Q: The target is a DUF2442 domain-containing protein, with this sequence: MNTLAIKFDDHAVDVSFTKTSLHFVLADGREISAPLEWFPRLRDATDDERKNWRFIGNGLGVHWSKIDEDVSVKALMKGTD

The starting nanobody, numbered sequentially along its chain, is: QVQLQESGGGLVQAGGSLRLSCAASGRTDDIYIMGWFRKAPGKEREFVAAINLDIGRTYYADSVKGRFAFSRDNAKNTVYLQMNSLKPEDTAVYYCVAGSAFSFSGFREGRVNYWGQGTQVTVSS

Structure prediction before any mutation:
């Protein structure tokens, strides 16, 4: 019996910020950082605005209500915009 | 590499309804959002509605909320815009749009990869 198989799961389970990056933790343990410069509304947002988020699509995306911004995790991982 | 074909435009009296269709073909693997913009004479192009194909969330401009409804047929790579309670100010060329945007604000501001040729919607009083 193979006791280990890697299963990808692209749903986000956490969102955070560094000084220069938007950071996601995925359900399968991968972590994604993207430059804040790619997200002008998030780059220019206050800490309160950045913290005011919720998952949409059970973690396929994240919604920031104060700045009316959505980010798609799968689209971000593909890298075309 | 992506072709967008609109249909369903036409002439309708105020209060009436139309259903727009947009079929996508070609290299569609990287399309994550589809939607509609419109251009009326003497006005700038404006966002109307969109759907995030991955998440399934729909978005509407304030001027059309409650009157327009988005739907899709995944088997045909087709999206629909049901336009109800039409007003003369809805008169415009409606463009199907598609893109690979990972942020909705960029798409809403017109950063889209593909534009259809447009279909005329005329609402008479």
């Amino acid at each position: 019996m193979n006791t280990l198989a890697i299963k990808f799961d692209d749903h986000a389970v956490d969102v955070s910020f560094t000084k220069t990056s938007l950071h996601f933790v995925l359900a399968d343990g991968r972590e994604i950082s993207a430059p804040l410069e790619w997200f002008p509304r998030l780059r220019d947002a206050t800490d309160d605005e950045r913290k005011n988020w919720r998952f949409i699509g059970n973690g396929l995306g994240v919604h920031w209500s104060k700045i009316d911004e959505d980010v798609s995790v799968k689209a971000l991982m593909k890298g075309t915009d | 590499q992506v072709q967008l074909q609109e249909s369903g435009g036409g002439l309708v009296q105020a209060g009436g309804s139309l259903r727009l269709s947009c079929a996508a073909s070609g290299r569609t693997d990287d399309i994550y959002i589809m939607g509609w913009f419109r251009k009326a004479p003497g006005k700038e192009r404006e966002f109307v509605a969109a759907i995030n194909l991955d998440i399934g969330r729909t978005y509407y401009a304030d001027s059309v909320k409650g009157r327009f409804a988005f739907s899709r047929d995944n088997a045909k790579n087709t999206v629909y815009l049901q336009m109800n309670s039409l007003k003369p100010e809805d008169t415009a060329v409606y463009y199907c749009v598609a893109g690979s945007a990972f942020s909705f604000s960029g798409f809403r501001e017109g950063r889209v990869n593909y534009w259809g040729q447009g279909t005329q919607v005329t609402v008479s009083s």

A: All structures and binding outcomes here come from computational prediction rather than measurement.

Q: What does the first trial, S105Q in the binder's CDR3, do?

A: S105Q improves predicted binding and becomes the running best. Serine touches target R41 and hydrogen-bonds to E69. Glutamine keeps a backbone bond to E69 and adds hydrogen bonds to R41 and the D68 backbone, probably because its amide reaches farther.

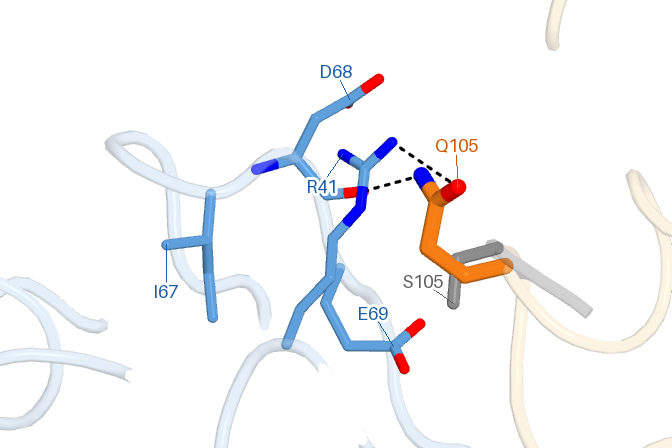
S105Q beside target R41, D68 and E69, with the old side chain gray, the new one orange and target residues blue. In every panel, a dashed line is a polar contact in that particular model; some don't hold up in repeat predictions, and the text doesn't count them.

Q: What about D54V in CDR2 with F104I in CDR3?

A: Predicted binding is greatly reduced. Binder D54 only grazes target L60, S72 and K74, while binder F104 makes backbone hydrogen bonds with the target strand at E69 and D70. The changed binder has no reliable placement, so contacts cannot show which change is responsible.

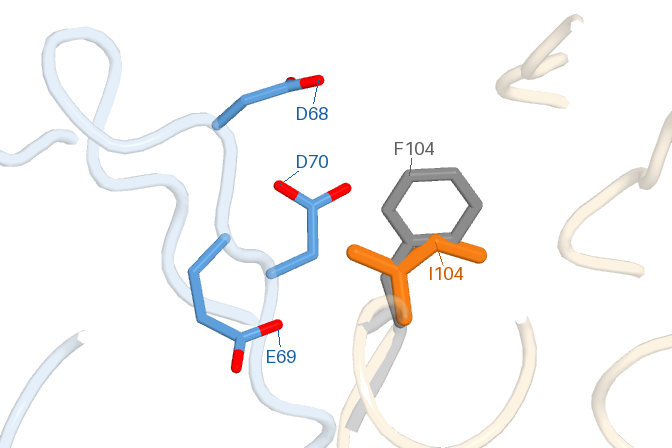
F104I beside target D68, E69 and D70.

Q: How do R57K in CDR2 and G106R in CDR3 fare?

A: They greatly improve predicted binding, and both are carried forward. Lysine keeps the salt bridge to target D70 and adds a hydrogen bond to H63. Where glycine had no stable contact, arginine forms a salt bridge with target D81. Both additions plausibly help, but this trial does not separate them.

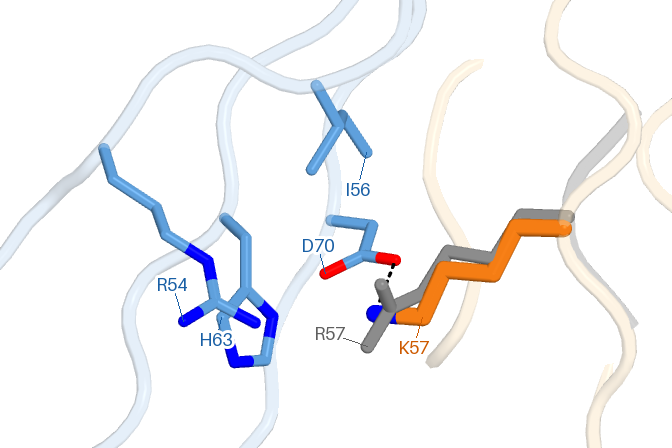
R57K among target R54, I56, H63 and D70.

Q: And I55H in CDR2 with F102L in CDR3?

A: This pair sharply reduces predicted binding. Histidine keeps isoleucine's contact with target I56 but loses L60. Leucine retains phenylalanine's partners, including target W38, F39, A75 and L76, while binder S100 loses contacts with target T80. Histidine may be too polar, or leucine too small, for these hydrophobic surfaces.

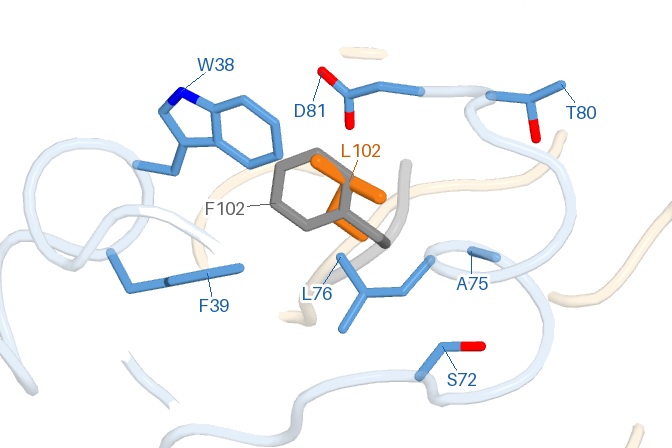
F102L among target W38, F39, A75 and L76.

Q: What happens with S100E and Q105N, both in CDR3?

A: Predicted binding is greatly reduced. Glutamate still contacts target T80 but lacks serine's hydrogen bonds to the T80 and D81 backbone. Asparagine, shorter than glutamine, loses the bond to target R41. Either loss could matter, as could placing a negative charge near target D81.

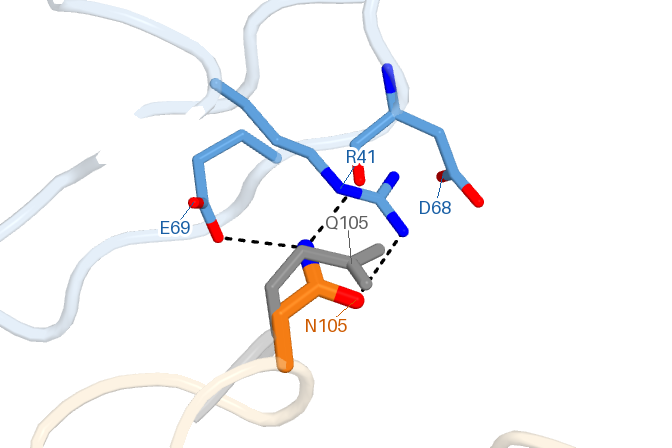
Q105N beside target R41, D68 and E69.

Q: What if K57R alone puts the arginine back?

A: Predicted binding is reduced, so lysine stays. Both residues form a salt bridge with target D70, but arginine rests against H63 without the hydrogen bond and lies near the positive R54. This isolates a preference for lysine, probably reflecting its fit to H63, since the charge is the same.

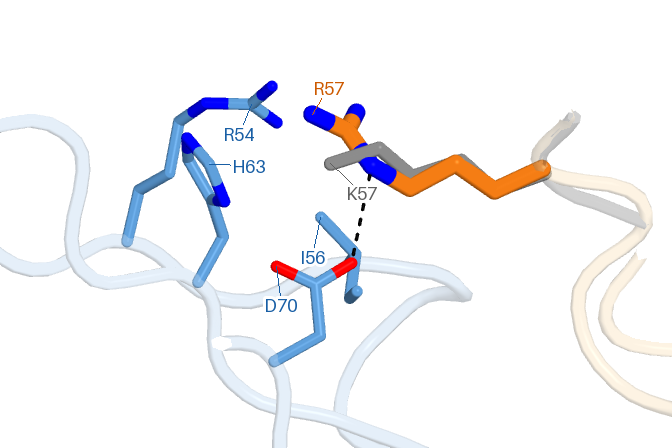
K57R among target R54, I56, H63 and D70.

Q: How does CDR3 respond to A101Y with R111K?

A: The result is a large reduction in predicted binding. Tyrosine reaches target S72, where alanine had little contact of any kind. Lysine, however, hardly meets target D81, losing arginine's salt bridge and hydrogen bond. Positive charge may not suffice without arginine's reach, though the bulky tyrosine could also disturb the loop.

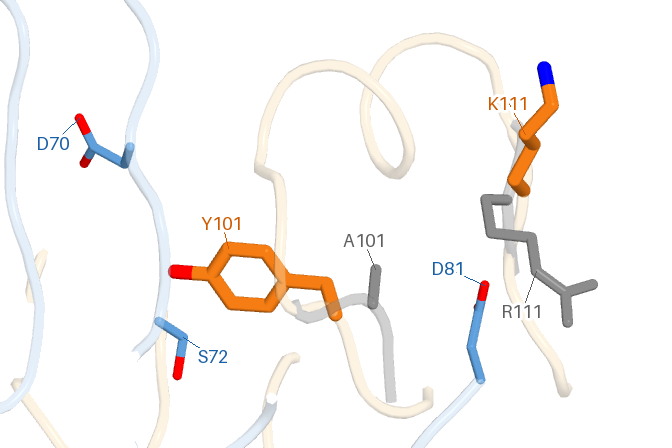
A101Y and R111K with target D70, S72 and D81.

Q: What about Y32W in CDR1 with R111E?

A: Together they strongly reduce predicted binding. Tyrosine lies along the target helix at K74, A75 and K78; tryptophan touches S72 and A75 but leaves both lysines. Glutamate loses arginine's hold on target D81, which probably repels it.

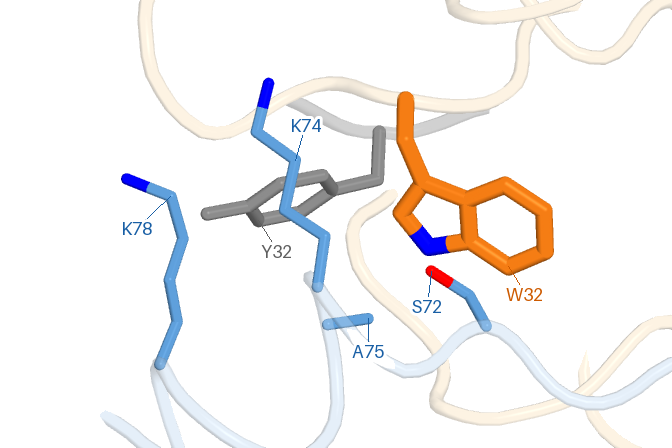
Y32W beside target S72, K74, A75 and K78.

Q: What comes of Y59K in CDR2 with R106M?

A: Predicted binding is greatly reduced. Lysine trades tyrosine's hydrogen bond to target D70 for salt bridges with D68 and D70. Methionine touches target T80 but gives up the D81 salt bridge, and binder F102 also loses that partner. The new charge pairs apparently cannot offset these losses.

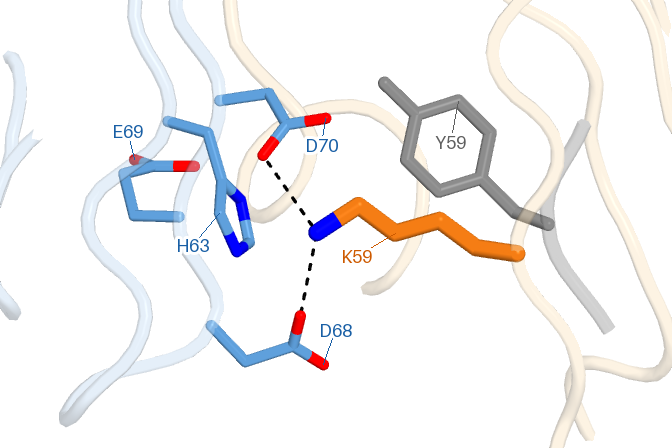
Y59K near target H63, D68, E69 and D70.

Q: And F102L paired with Q105E?

A: That trial greatly reduces predicted binding. Leucine loses phenylalanine's contact with target F39. Glutamate forms a salt bridge with target R41 but drops glutamine's bond to the D68 backbone. The acidic D68 and E69 may make this a poor place for negative charge, though neither change is isolated.

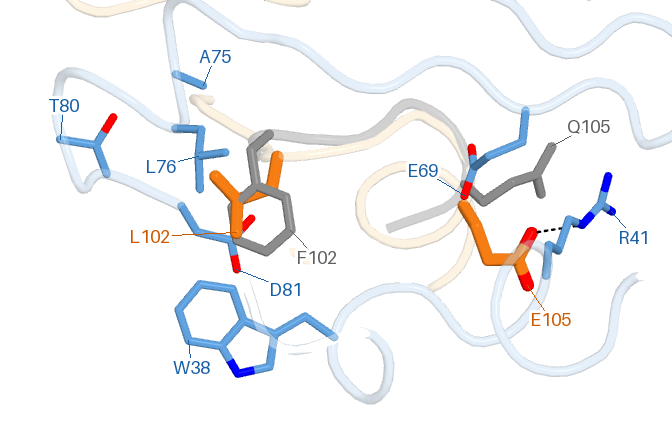
F102L and Q105E with target W38, R41, E69, A75 and L76.

Q: What do Y59F and S100T do?

A: Predicted binding is sharply reduced. Removing the tyrosine hydroxyl removes its hydrogen bond to target D70. Threonine still touches target T80 and bonds to the D81 backbone, but loses serine's hydrogen bonds to T80. Even conservative changes seem costly where a hydroxyl is precisely placed.

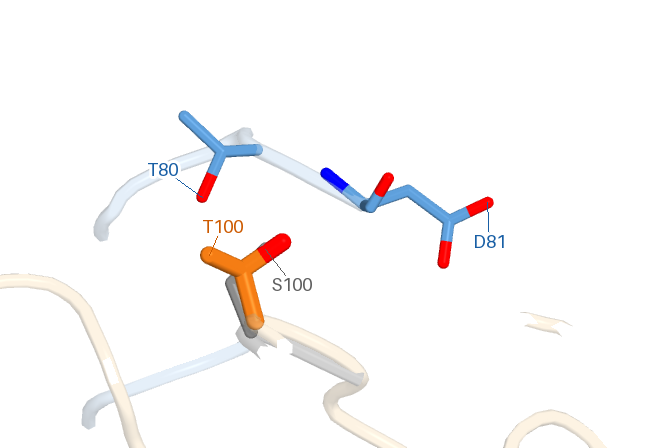
S100T beside target T80 and D81.

Q: How about N52Y in CDR2 with F104Y?

A: Predicted binding is improved, and both join the running best. Binder Y52 rests against target S72, which asparagine only brushed. Binder Y104 keeps the backbone pairing with target D70 and adds packing there, while binder D54 and I55 gain contacts with target L60, G61 and S72. A snugger fit along these strands may explain the pair's gain.

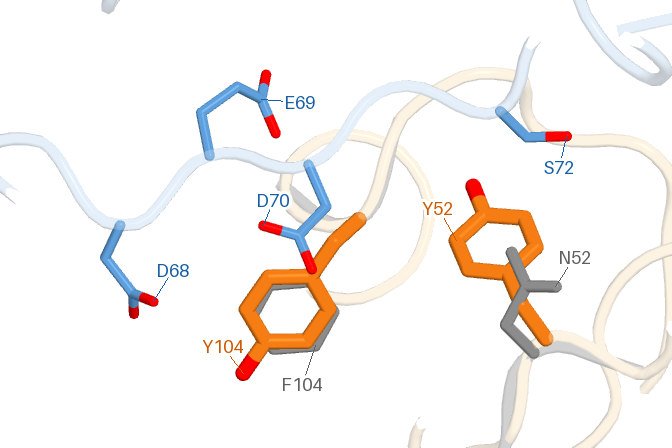
F104Y and N52Y with target D68, E69, D70 and S72.

Q: What is the effect of S100N with F102W?

A: Predicted binding is essentially unchanged, so neither is kept. Asparagine preserves hydrogen bonds to target T80 and the D81 backbone. Tryptophan keeps phenylalanine's partners and adds target G79. The hydrophobic site seems to have room for a larger ring, with no clear gain in this pairing.

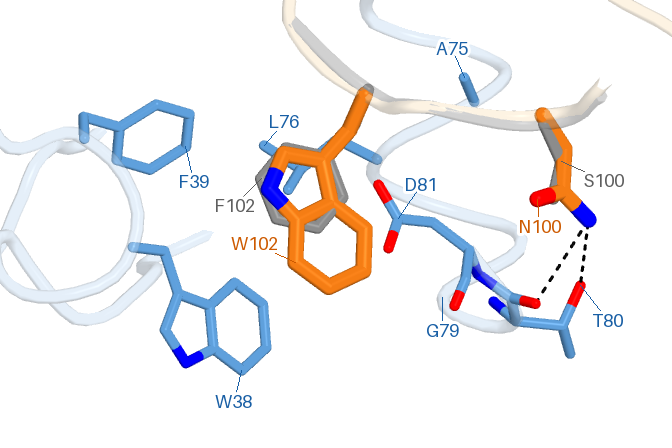
F102W and S100N with target W38, F39, G79, T80 and D81.

Q: And R111D by itself?

A: It greatly reduces predicted binding. Arginine holds target D81 through a salt bridge, packing and a hydrogen bond to its backbone. With aspartate, no dependable complex is predicted. The likely cause is replacing that attraction with a short side chain of the same charge as D81.

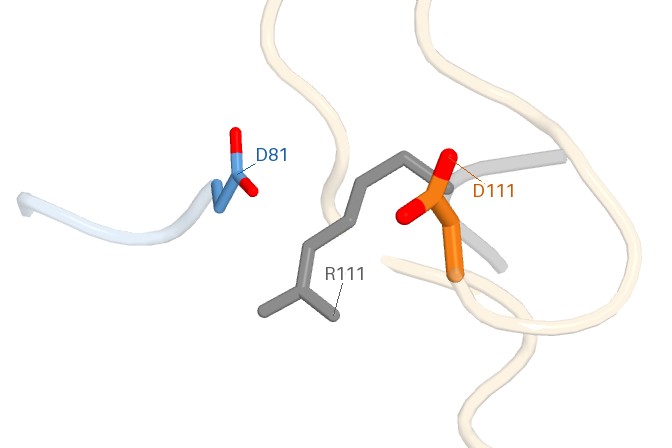
R111D beside target D81.

Q: What does D30E do in CDR1?

A: It leaves predicted binding about the same and is not carried forward. Aspartate forms a salt bridge with target K78, whereas glutamate finds no lasting partner. That bridge apparently contributes little.

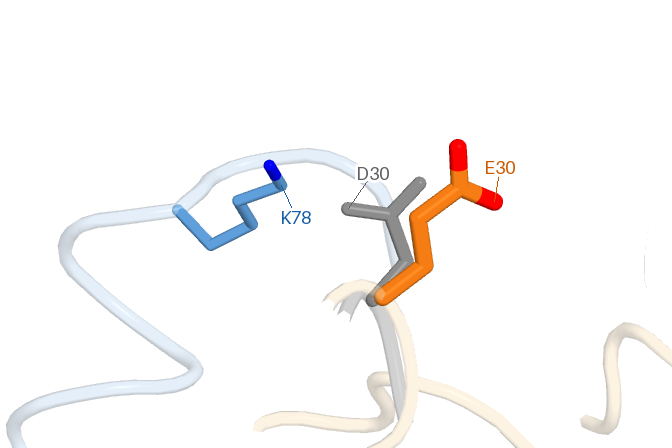
D30E beside target K78.

Q: What happens when F102I accompanies R111D?

A: Predicted binding is greatly reduced. Binder F102 sits among the target's hydrophobic residues and binder R111 pairs with target D81, but the changed design cannot be placed with confidence. R111D alone has that effect, so this says little about isoleucine.

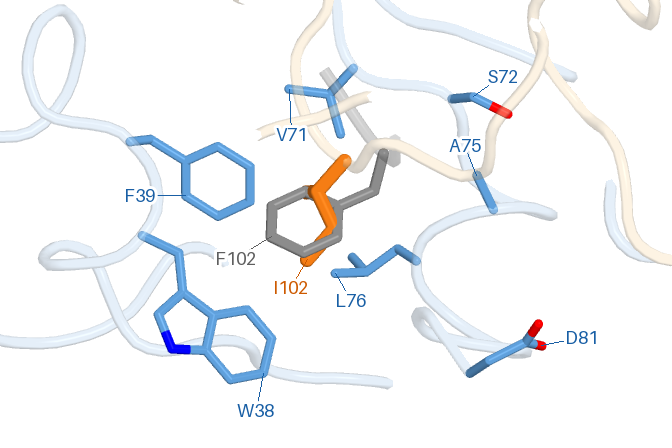
F102I among target W38, F39, A75 and L76.

Q: How do F102Y and R106W fare together?

A: They bring a large reduction in predicted binding. Tyrosine keeps phenylalanine's hydrophobic partners but loses target D81. Tryptophan exchanges arginine's D81 salt bridge for a hydrogen bond to the target W38 backbone. Binder S100 also loses contacts with target T80, suggesting a looser hold on that whole loop.

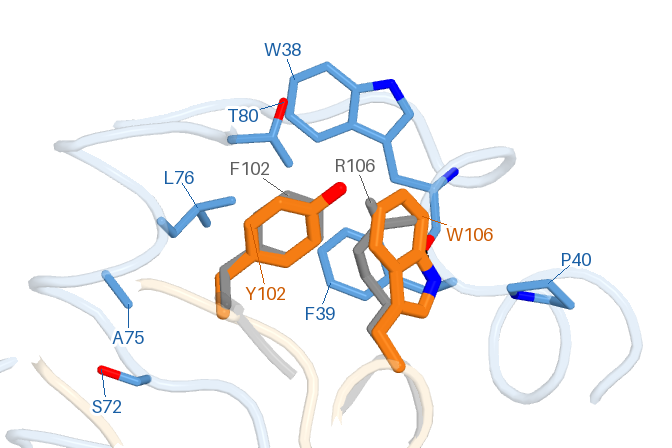
F102Y and R106W with target W38, F39, A75, L76 and T80.

Q: What about I55M with F102M?

A: Predicted binding is roughly unchanged, and the running best stands. Binder M55 touches target I56, L60, G61 and S72, just as isoleucine does. Binder M102 keeps most of phenylalanine's contacts, exchanging target A75 for G79. Flexible hydrophobic chains appear adequate, so an aromatic ring is not essential at binder position 102.

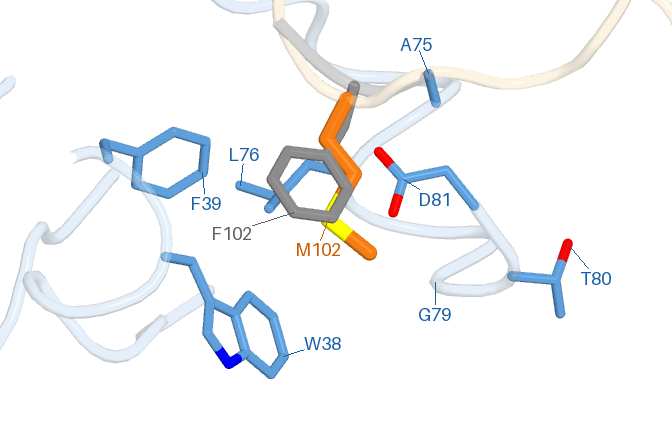
F102M among target W38, F39, A75, L76 and G79.

Q: And Y59F with F102Y?

A: These changes reduce predicted binding. Binder F59 lacks the hydrogen bond to target D70. Binder Y102 gains one to the target W38 backbone but loses phenylalanine's contacts with D81. Either the removed hydroxyl or the added one could be responsible.

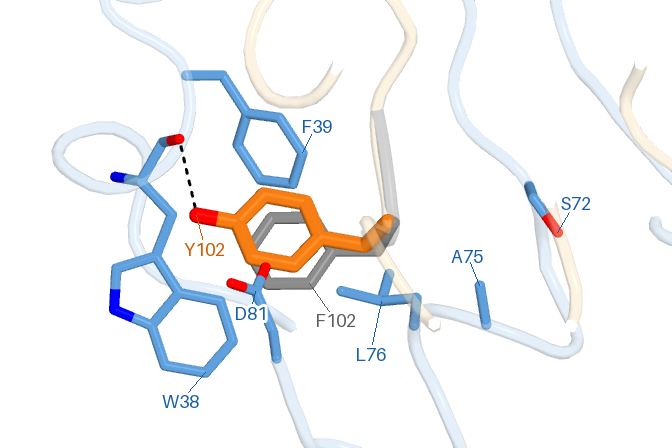
F102Y among target W38, F39, A75, L76 and D81.

Q: Which design is best overall?

A: The one carrying S105Q, R57K, G106R, N52Y and F104Y. Its predicted binding is greatly improved over the start, and its interface is modelled with confidence. Its sequence is: QVQLQESGGGLVQAGGSLRLSCAASGRTDDIYIMGWFRKAPGKEREFVAAIYLDIGKTYYADSVKGRFAFSRDNAKNTVYLQMNSLKPEDTAVYYCVAGSAFSYQRFREGRVNYWGQGTQVTVSS

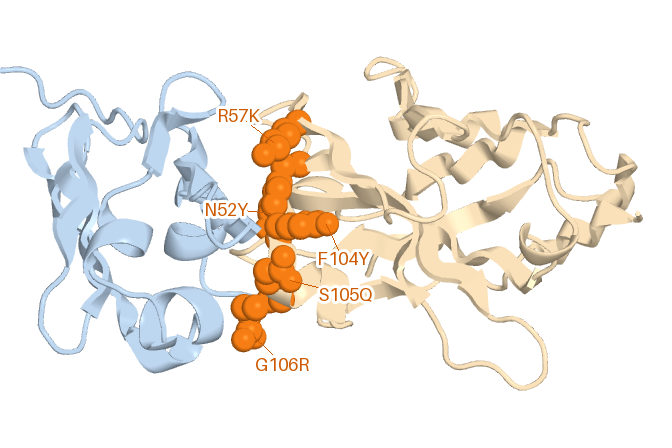
The final complex, with the target pale blue, the binder pale orange and side chains that differ from the start as orange spheres.

Q: What does this target want from a binder?

A: The predictions favor positive side chains facing its aspartates: arginines at binder 106 and 111 for target D81, and lysine at binder 57 for target D70 and H63. They also favor well-placed hydrogen bonds, from binder Q105 to target R41 and D68, binder Y59 to target D70, and binder S100 to target T80 and D81. The evidence is cleanest at binder 57, 105 and 111, where single changes shift the outcome.

Hydrophobic side chains appear to suit binder 102, against target W38, F39 and L76, and binder 55, against target I56 and L60. In the combinations tried, phenylalanine, tryptophan or methionine serves at 102, and isoleucine or methionine at 55. Tyrosines at binder 52 and 104 are favored together along the target's D70 to S72 strand, while binder Y32 covers the adjoining helix.

The clearest thing to avoid is an acidic residue at binder 111. Acids at binder 100 or 105 and leucine or tyrosine at 102 also look unfavorable, though only in paired changes. Above all, the predictions favor keeping the contacts around target T80 and D81 over trading them for new salt bridges elsewhere.